Mutations in an antibody Fv modelled against a DUF2190 family protein

The binder, an antibody Fv, covered a surface of short strands and adjoining loops on a DUF2190 family protein from Oxalobacteraceae, whose sequence here may represent a single domain. All structures and binding effects described below were computed, not measured.

Target: MNNKPGLIANYTAVGVIAAHTFASLVTVGEDDTQVATANGTGLVLGVTADVGAADGGRVDVVLTQITPVIYGGNLTRGEPVKSDANGHAVLAEDGDAVCGQALQTGLAGELGSVLLR

Starting design: VH: DVQLQESGPSLVKPSQTLSLTCSVTGDSVTTSSWSWIRKFPGNRLEYMGYVHKLGSATYNPSLKSRISITRDTSKNQYYLDLNSVTTEDTATYYCANLKLEYWGQGTLVTVSA VL: DIVLTQSPATLSVTPGNSVSLSCRASQSVRPYVHWYQQKSHESPRLLIKAASERMSGIPSRFSGSGSGTDFTLSINSVETEDFGMYFCQQGYILPFTFGGGTKLEIK

Residues are numbered sequentially along each chain. Binder residues are marked VH or VL, and unmarked residues belong to the target. Each mutant was made from and compared with the reference, the best design up to that point. Mutations were carried forward only where stated.

1. VL Phe96→Tyr added a hydroxyl to a CDR-L3 ring that lay against Ala108. The mutant ranked about level with the starting design. Tyrosine kept the contact, suggesting that the ring mattered and the hydroxyl added little.

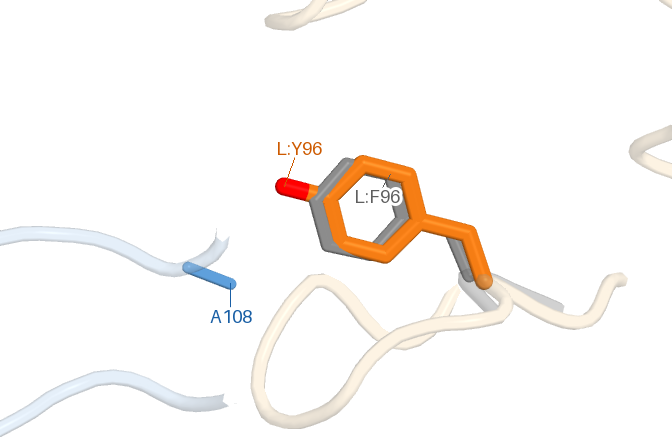
VL Phe96→Tyr beside Ala108, with the old side chain gray, the new one orange and target residues blue. Only one of the repeated predictions is pictured each time, with dashes for its possible hydrogen bonds; only those that persist from model to model count as bonds in the text.

2. VH Thr58→Asn replaced a CDR-H2 residue that rested on His88. The calculation strongly disfavored it, and no reliable pose emerged. Threonine's compact, methyl-bearing side chain may have fitted the histidine ring better than a polar amide could.

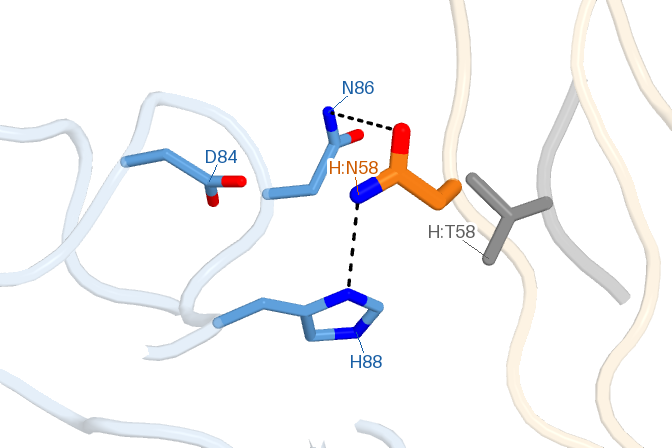
VH Thr58→Asn with Asp84, Asn86 and His88.

3. VH Tyr50→Asn removed a CDR-H2 ring that covered Gly109. The mutant came out far behind in the prediction, with its placement uncertain. Glycine leaves the backbone exposed to a flat ring, and asparagine was probably too small to cover it.

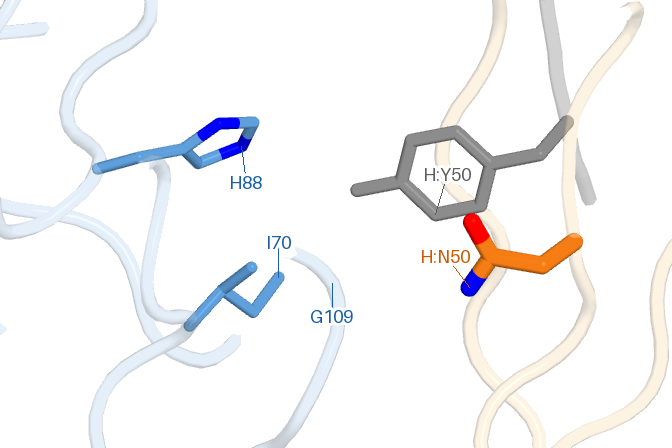
VH Tyr50→Asn with Ile70, His88 and Gly109.

4. VH His52→Phe + VL Leu94→Met altered a CDR-H2 contact with Ile70 and a CDR-L3 residue that touched Ala108 and shared a backbone hydrogen bond with Gly72. Predicted affinity rose sharply, and this mutant became the reference. VH Phe52 reached Leu111 as well as Ile70, while VL Met94 kept the leucine's contacts. A nonpolar ring plausibly suited these aliphatic side chains, although neither mutation was tested alone.

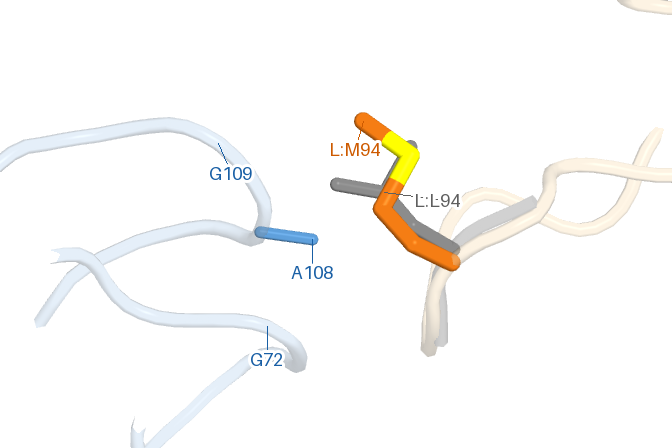
VL Leu94→Met with Gly72, Ala108 and Gly109.

5. VH Tyr50→Ser + VL Tyr92→Phe changed the ring over Gly109 and a CDR-L3 residue that lay against Asn74 and bonded to it backbone to backbone. The mutant ranked lower. VL Phe92 preserved both interactions, but VH Ser50 found no stable partner. VH Phe52 shifted to His88 and Gly109, leaving Leu111 to VH Leu54, while VH Thr58 and VH Leu98 lost their contacts. The missing VH ring was the likelier cause.

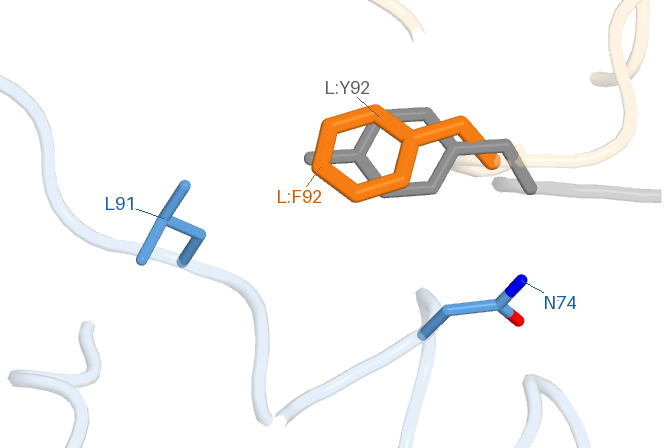
VL Tyr92→Phe with Asn74 and Leu91.

6. VH Tyr50→Trp + VH Phe52→Tyr exchanged the aromatic residues on Gly109 and on Ile70 and Leu111, respectively. Predicted affinity was essentially unchanged. VH Trp50 spanned His88 and Gly109, and VH Thr58 picked up Asn86, but VH Tyr52 kept only Ile70. Gains and losses may have cancelled.

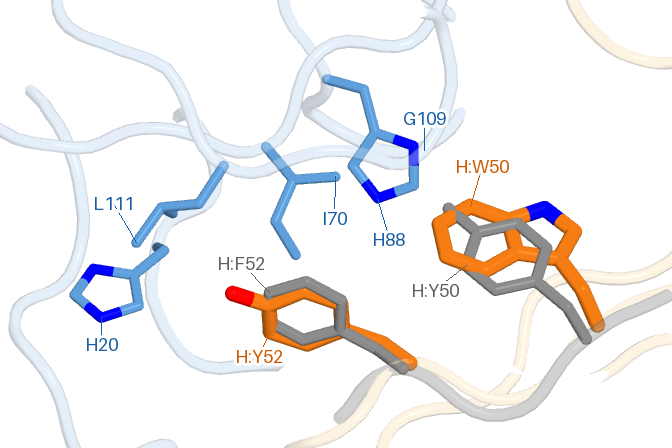
VH Tyr50→Trp + VH Phe52→Tyr with His20, Ile70, His88, Gly109 and Leu111.

7. VL Phe96→Met put a flexible chain in place of the ring on Ala108. The modelled interface deteriorated. Methionine made no lasting contact, and the backbone hydrogen bond from VL Gly91 to Asn74 disappeared. Since tyrosine was tolerated here, a ring may have helped to brace CDR-L3.

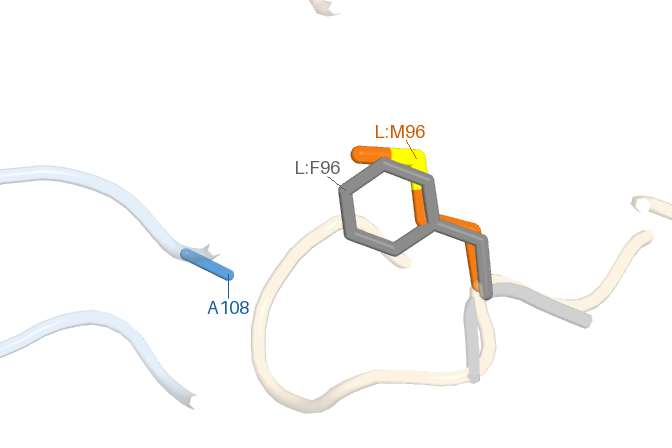
VL Phe96→Met beside Ala108.

8. VL Tyr32→Ser + VL Met94→Arg changed the CDR-L1 ring against Asn74 and the residue on Gly72 and Ala108. The mutant ranked far lower and could not be placed with confidence. Either the lost ring or a charge beside nonpolar Ala108 could have been responsible.

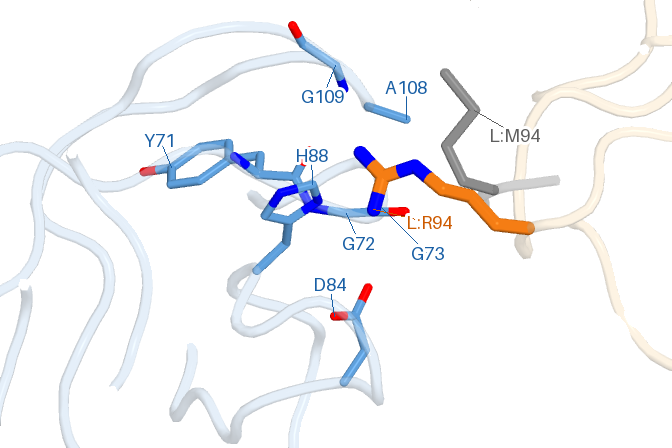
VL Met94→Arg, laid onto the earlier design's pose, with Tyr71, Gly72, Gly73, Asp84, His88, Ala108 and Gly109.

9. VH Phe52→Thr shortened the side chain that bridged Ile70 and Leu111. Predicted affinity fell steeply. Threonine only grazed Gly109, although VL Arg30 gained a hydrogen bond to Thr76. As a single mutation, this result supported the need for a large side chain over the hydrophobic pair.

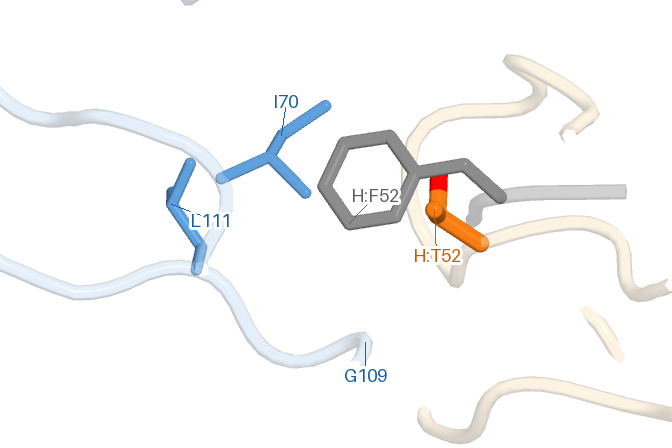
VH Phe52→Thr with Ile70, Gly109 and Leu111.

10. VH Leu98→Lys introduced a charge where CDR-H3 pressed on Gly109. It was heavily disfavored by the calculation, which gave no dependable pose. Despite nearby Glu110, the cost of shielding a charged amine from water may have been too high.

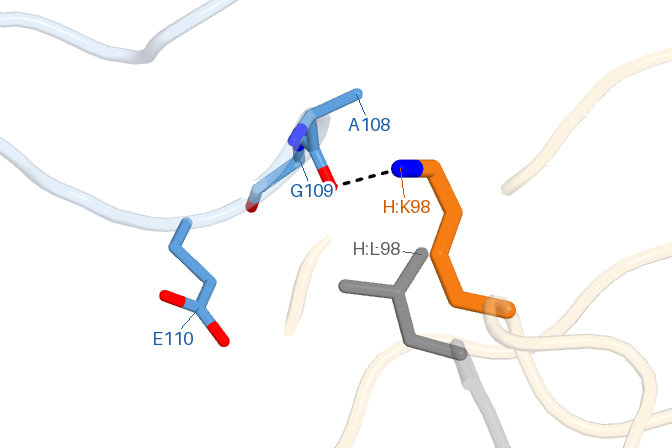
VH Leu98→Lys with Ala108, Gly109 and Glu110.

11. VH Leu98→Ile + VL Tyr32→Leu placed aliphatic substitutes at the contacts with Gly109 and Asn74. The pair came out well behind in the prediction, and the binding mode was unresolved. Branching closer to the VH backbone or loss of the flat VL ring could have spoiled the fit.

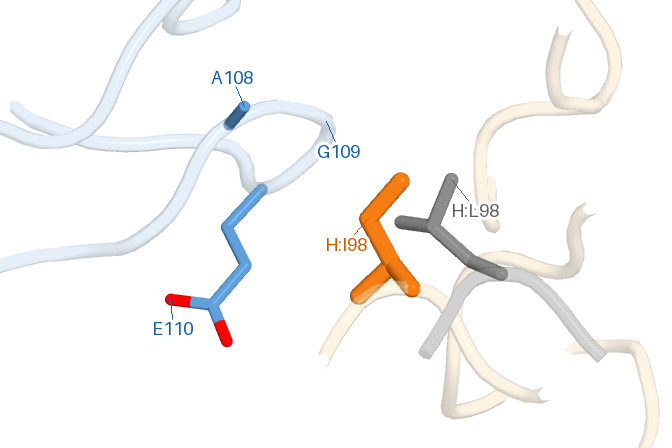
VH Leu98→Ile with Ala108, Gly109 and Glu110.

12. VH Leu98→Thr + VL Tyr32→Phe altered the same contacts with Gly109 and Asn74, this time retaining a ring. The mutant ranked much lower, again without a trustworthy pose. Threonine shares isoleucine's β-branch, which hinted at a shape constraint, but a role for the VL tyrosine's hydroxyl could not be excluded.

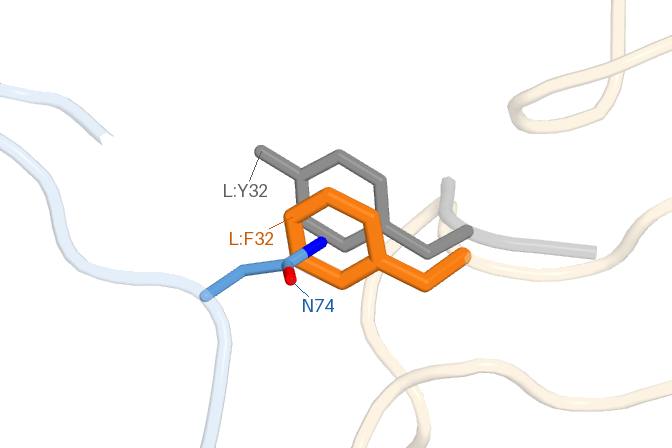
VL Tyr32→Phe, laid onto the earlier design's pose, beside Asn74.

13. VH Lys99→Gln neutralized a CDR-H3 residue that formed a salt bridge with Glu110. The modelled interface improved, and the mutant became the reference. Glutamine lay against Leu107 and hydrogen-bonded to the Ala108 backbone. Exposed salt bridges often contribute little, so a neutral amide fitted to this loop was probably worth more.

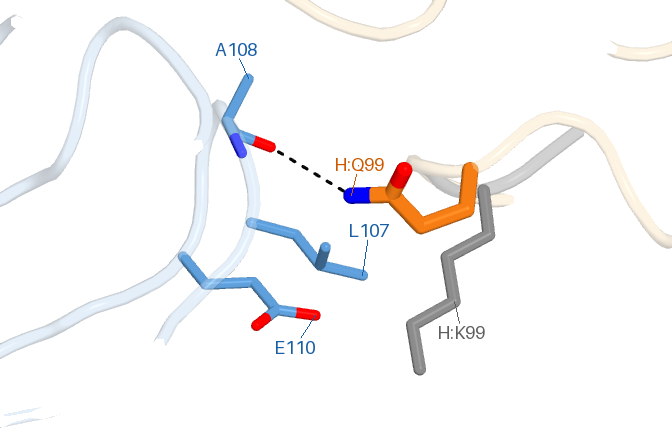
VH Lys99→Gln with Leu107, Ala108 and Glu110.

14. VH Tyr50→His + VH Leu98→Ile changed both side chains that covered Gly109. The calculation disfavored the pair by a wide margin and settled on no clear pose. The smaller, more polar ring may have covered the glycine poorly, though isoleucine had also featured in mutant 11.

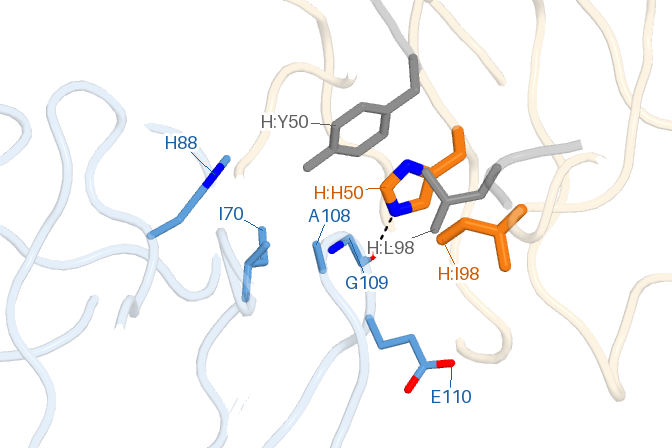
VH Tyr50→His + VH Leu98→Ile with Ile70, His88, Ala108, Gly109 and Glu110.

15. VH Leu98→Asn + VL Tyr92→Lys made polar substitutions at the Gly109 contact and the backbone pairing with Asn74. Predicted affinity fell. VH Asn98, branched like leucine, stayed on Gly109 and bonded to the Ala108 backbone. VL Lys92 left Asn74 for a salt bridge with the target's Glu93. Meanwhile, VL Gly91 and VL Met94 lost their backbone bonds, and VL Ile93 left Gly73. New contacts with Gly109, Leu111 and Leu75 apparently did not offset the loosening of CDR-L3.

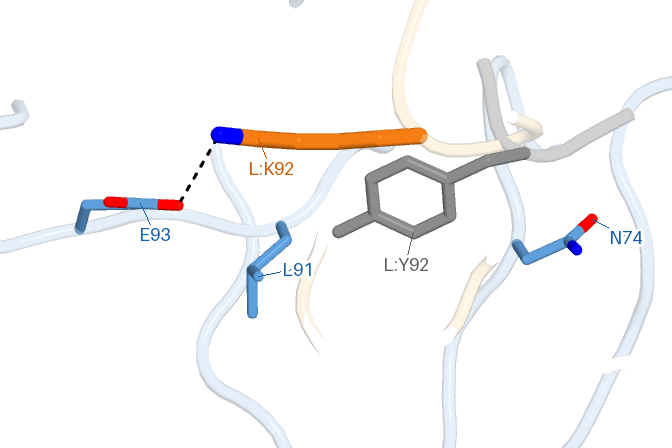
VL Tyr92→Lys with the target's Asn74, Leu91 and Glu93.

16. VH Leu54→Pro + VH Thr58→Gly changed CDR-H2 residues that brushed His20 and rested on His88, respectively. The modelled interface deteriorated markedly. Proline reached Ile70, but glycine merely skimmed Asn86. VH Tyr50 lost Gly109, VH Phe52 lost Leu111, and VL Ile93 lost Gly73. Both new residues alter backbone flexibility and may have reshaped the loop.

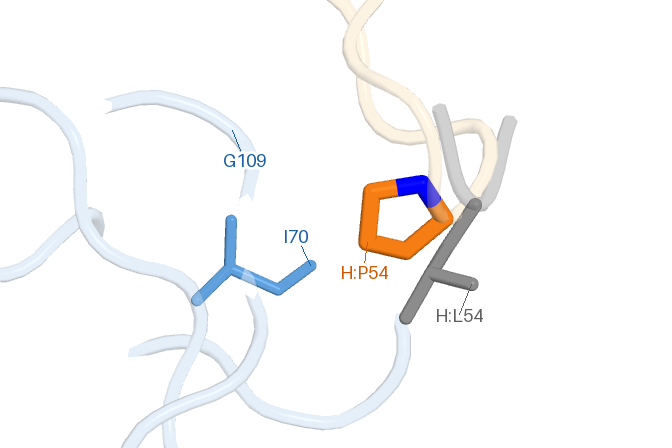
VH Leu54→Pro, with the old binder laid onto the new pose, beside Ile70 and Gly109.

17. VH Phe52→Lys + VH Leu54→Val replaced the ring on Ile70 and Leu111 and trimmed the residue near His20. This mutant ranked far lower, and its pose was indeterminate. A charge facing the hydrophobic pair was the more plausible cause, though it was not isolated.

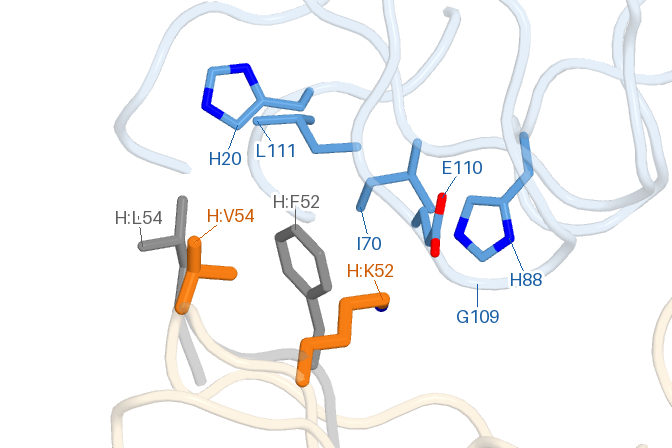
VH Phe52→Lys + VH Leu54→Val with His20, Ile70, His88, Gly109, Glu110 and Leu111.

18. VH Leu54→Gln + VL Ile93→Glu changed the marginal His20 contact and a CDR-L3 side chain seated on Gly73 and Val90. The mutant came out behind in the prediction. VH Gln54 remained peripheral, while VL Glu93 left Val90 and only brushed Gly72 and Gly73. A carboxylate probably suited this nonpolar spot poorly.

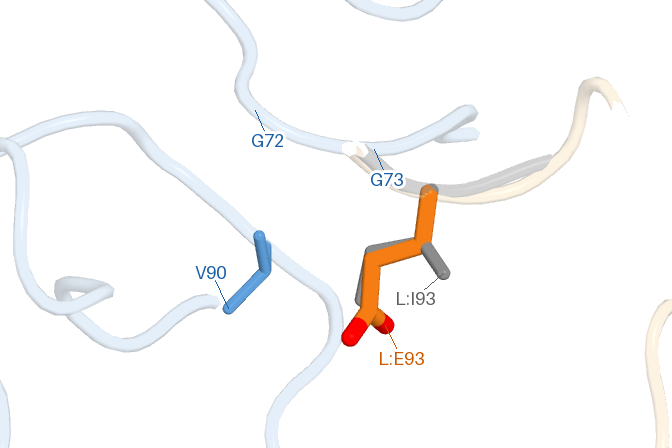
VH Leu54→Gln's partner mutation, VL Ile93→Glu, with Gly72, Gly73 and Val90.

The best design overall was mutant 13, which carried VH His52→Phe + VH Lys99→Gln + VL Leu94→Met. It ranked far above the starting design, and its interface was predicted with confidence.

Final design: VH: DVQLQESGPSLVKPSQTLSLTCSVTGDSVTTSSWSWIRKFPGNRLEYMGYVFKLGSATYNPSLKSRISITRDTSKNQYYLDLNSVTTEDTATYYCANLQLEYWGQGTLVTVSA VL: DIVLTQSPATLSVTPGNSVSLSCRASQSVRPYVHWYQQKSHESPRLLIKAASERMSGIPSRFSGSGSGTDFTLSINSVETEDFGMYFCQQGYIMPFTFGGGTKLEIK

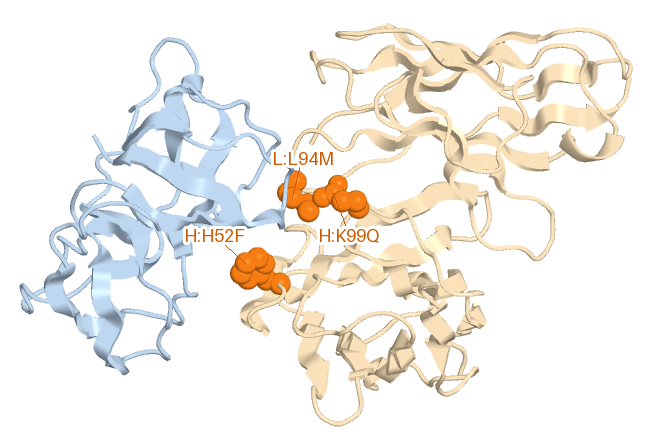
The final complex, with the target pale blue, the binder pale orange and side chains that differ from the start as orange spheres.

On the VH side, the predictions favored close, uncharged coverage of the target. The preferred residues were a large aromatic at VH 50 and leucine at VH 98 over Gly109, phenylalanine at VH 52 across Ile70 and Leu111, and threonine at VH 58 on His88. At VH 99, glutamine bonded to the Ala108 backbone was preferred to lysine paired with Glu110.

On the VL side, the predictions favored keeping the backbone bonds from VL 91, 92 and 94 to Asn74 and Gly72, with a ring at VL 96 on Ala108. Evidence from paired mutations also pointed, less firmly, to aromatics at VL 32 and 92 against Asn74 and nonpolar side chains at VL 93 and 94. VL Arg30, which engaged Thr76 and Glu79, was never varied. The changes to avoid, by these calculations, were shrinking the contact rings, placing charges on nonpolar patches and, more tentatively, β-branching at VH 98 or proline and glycine together in CDR-H2.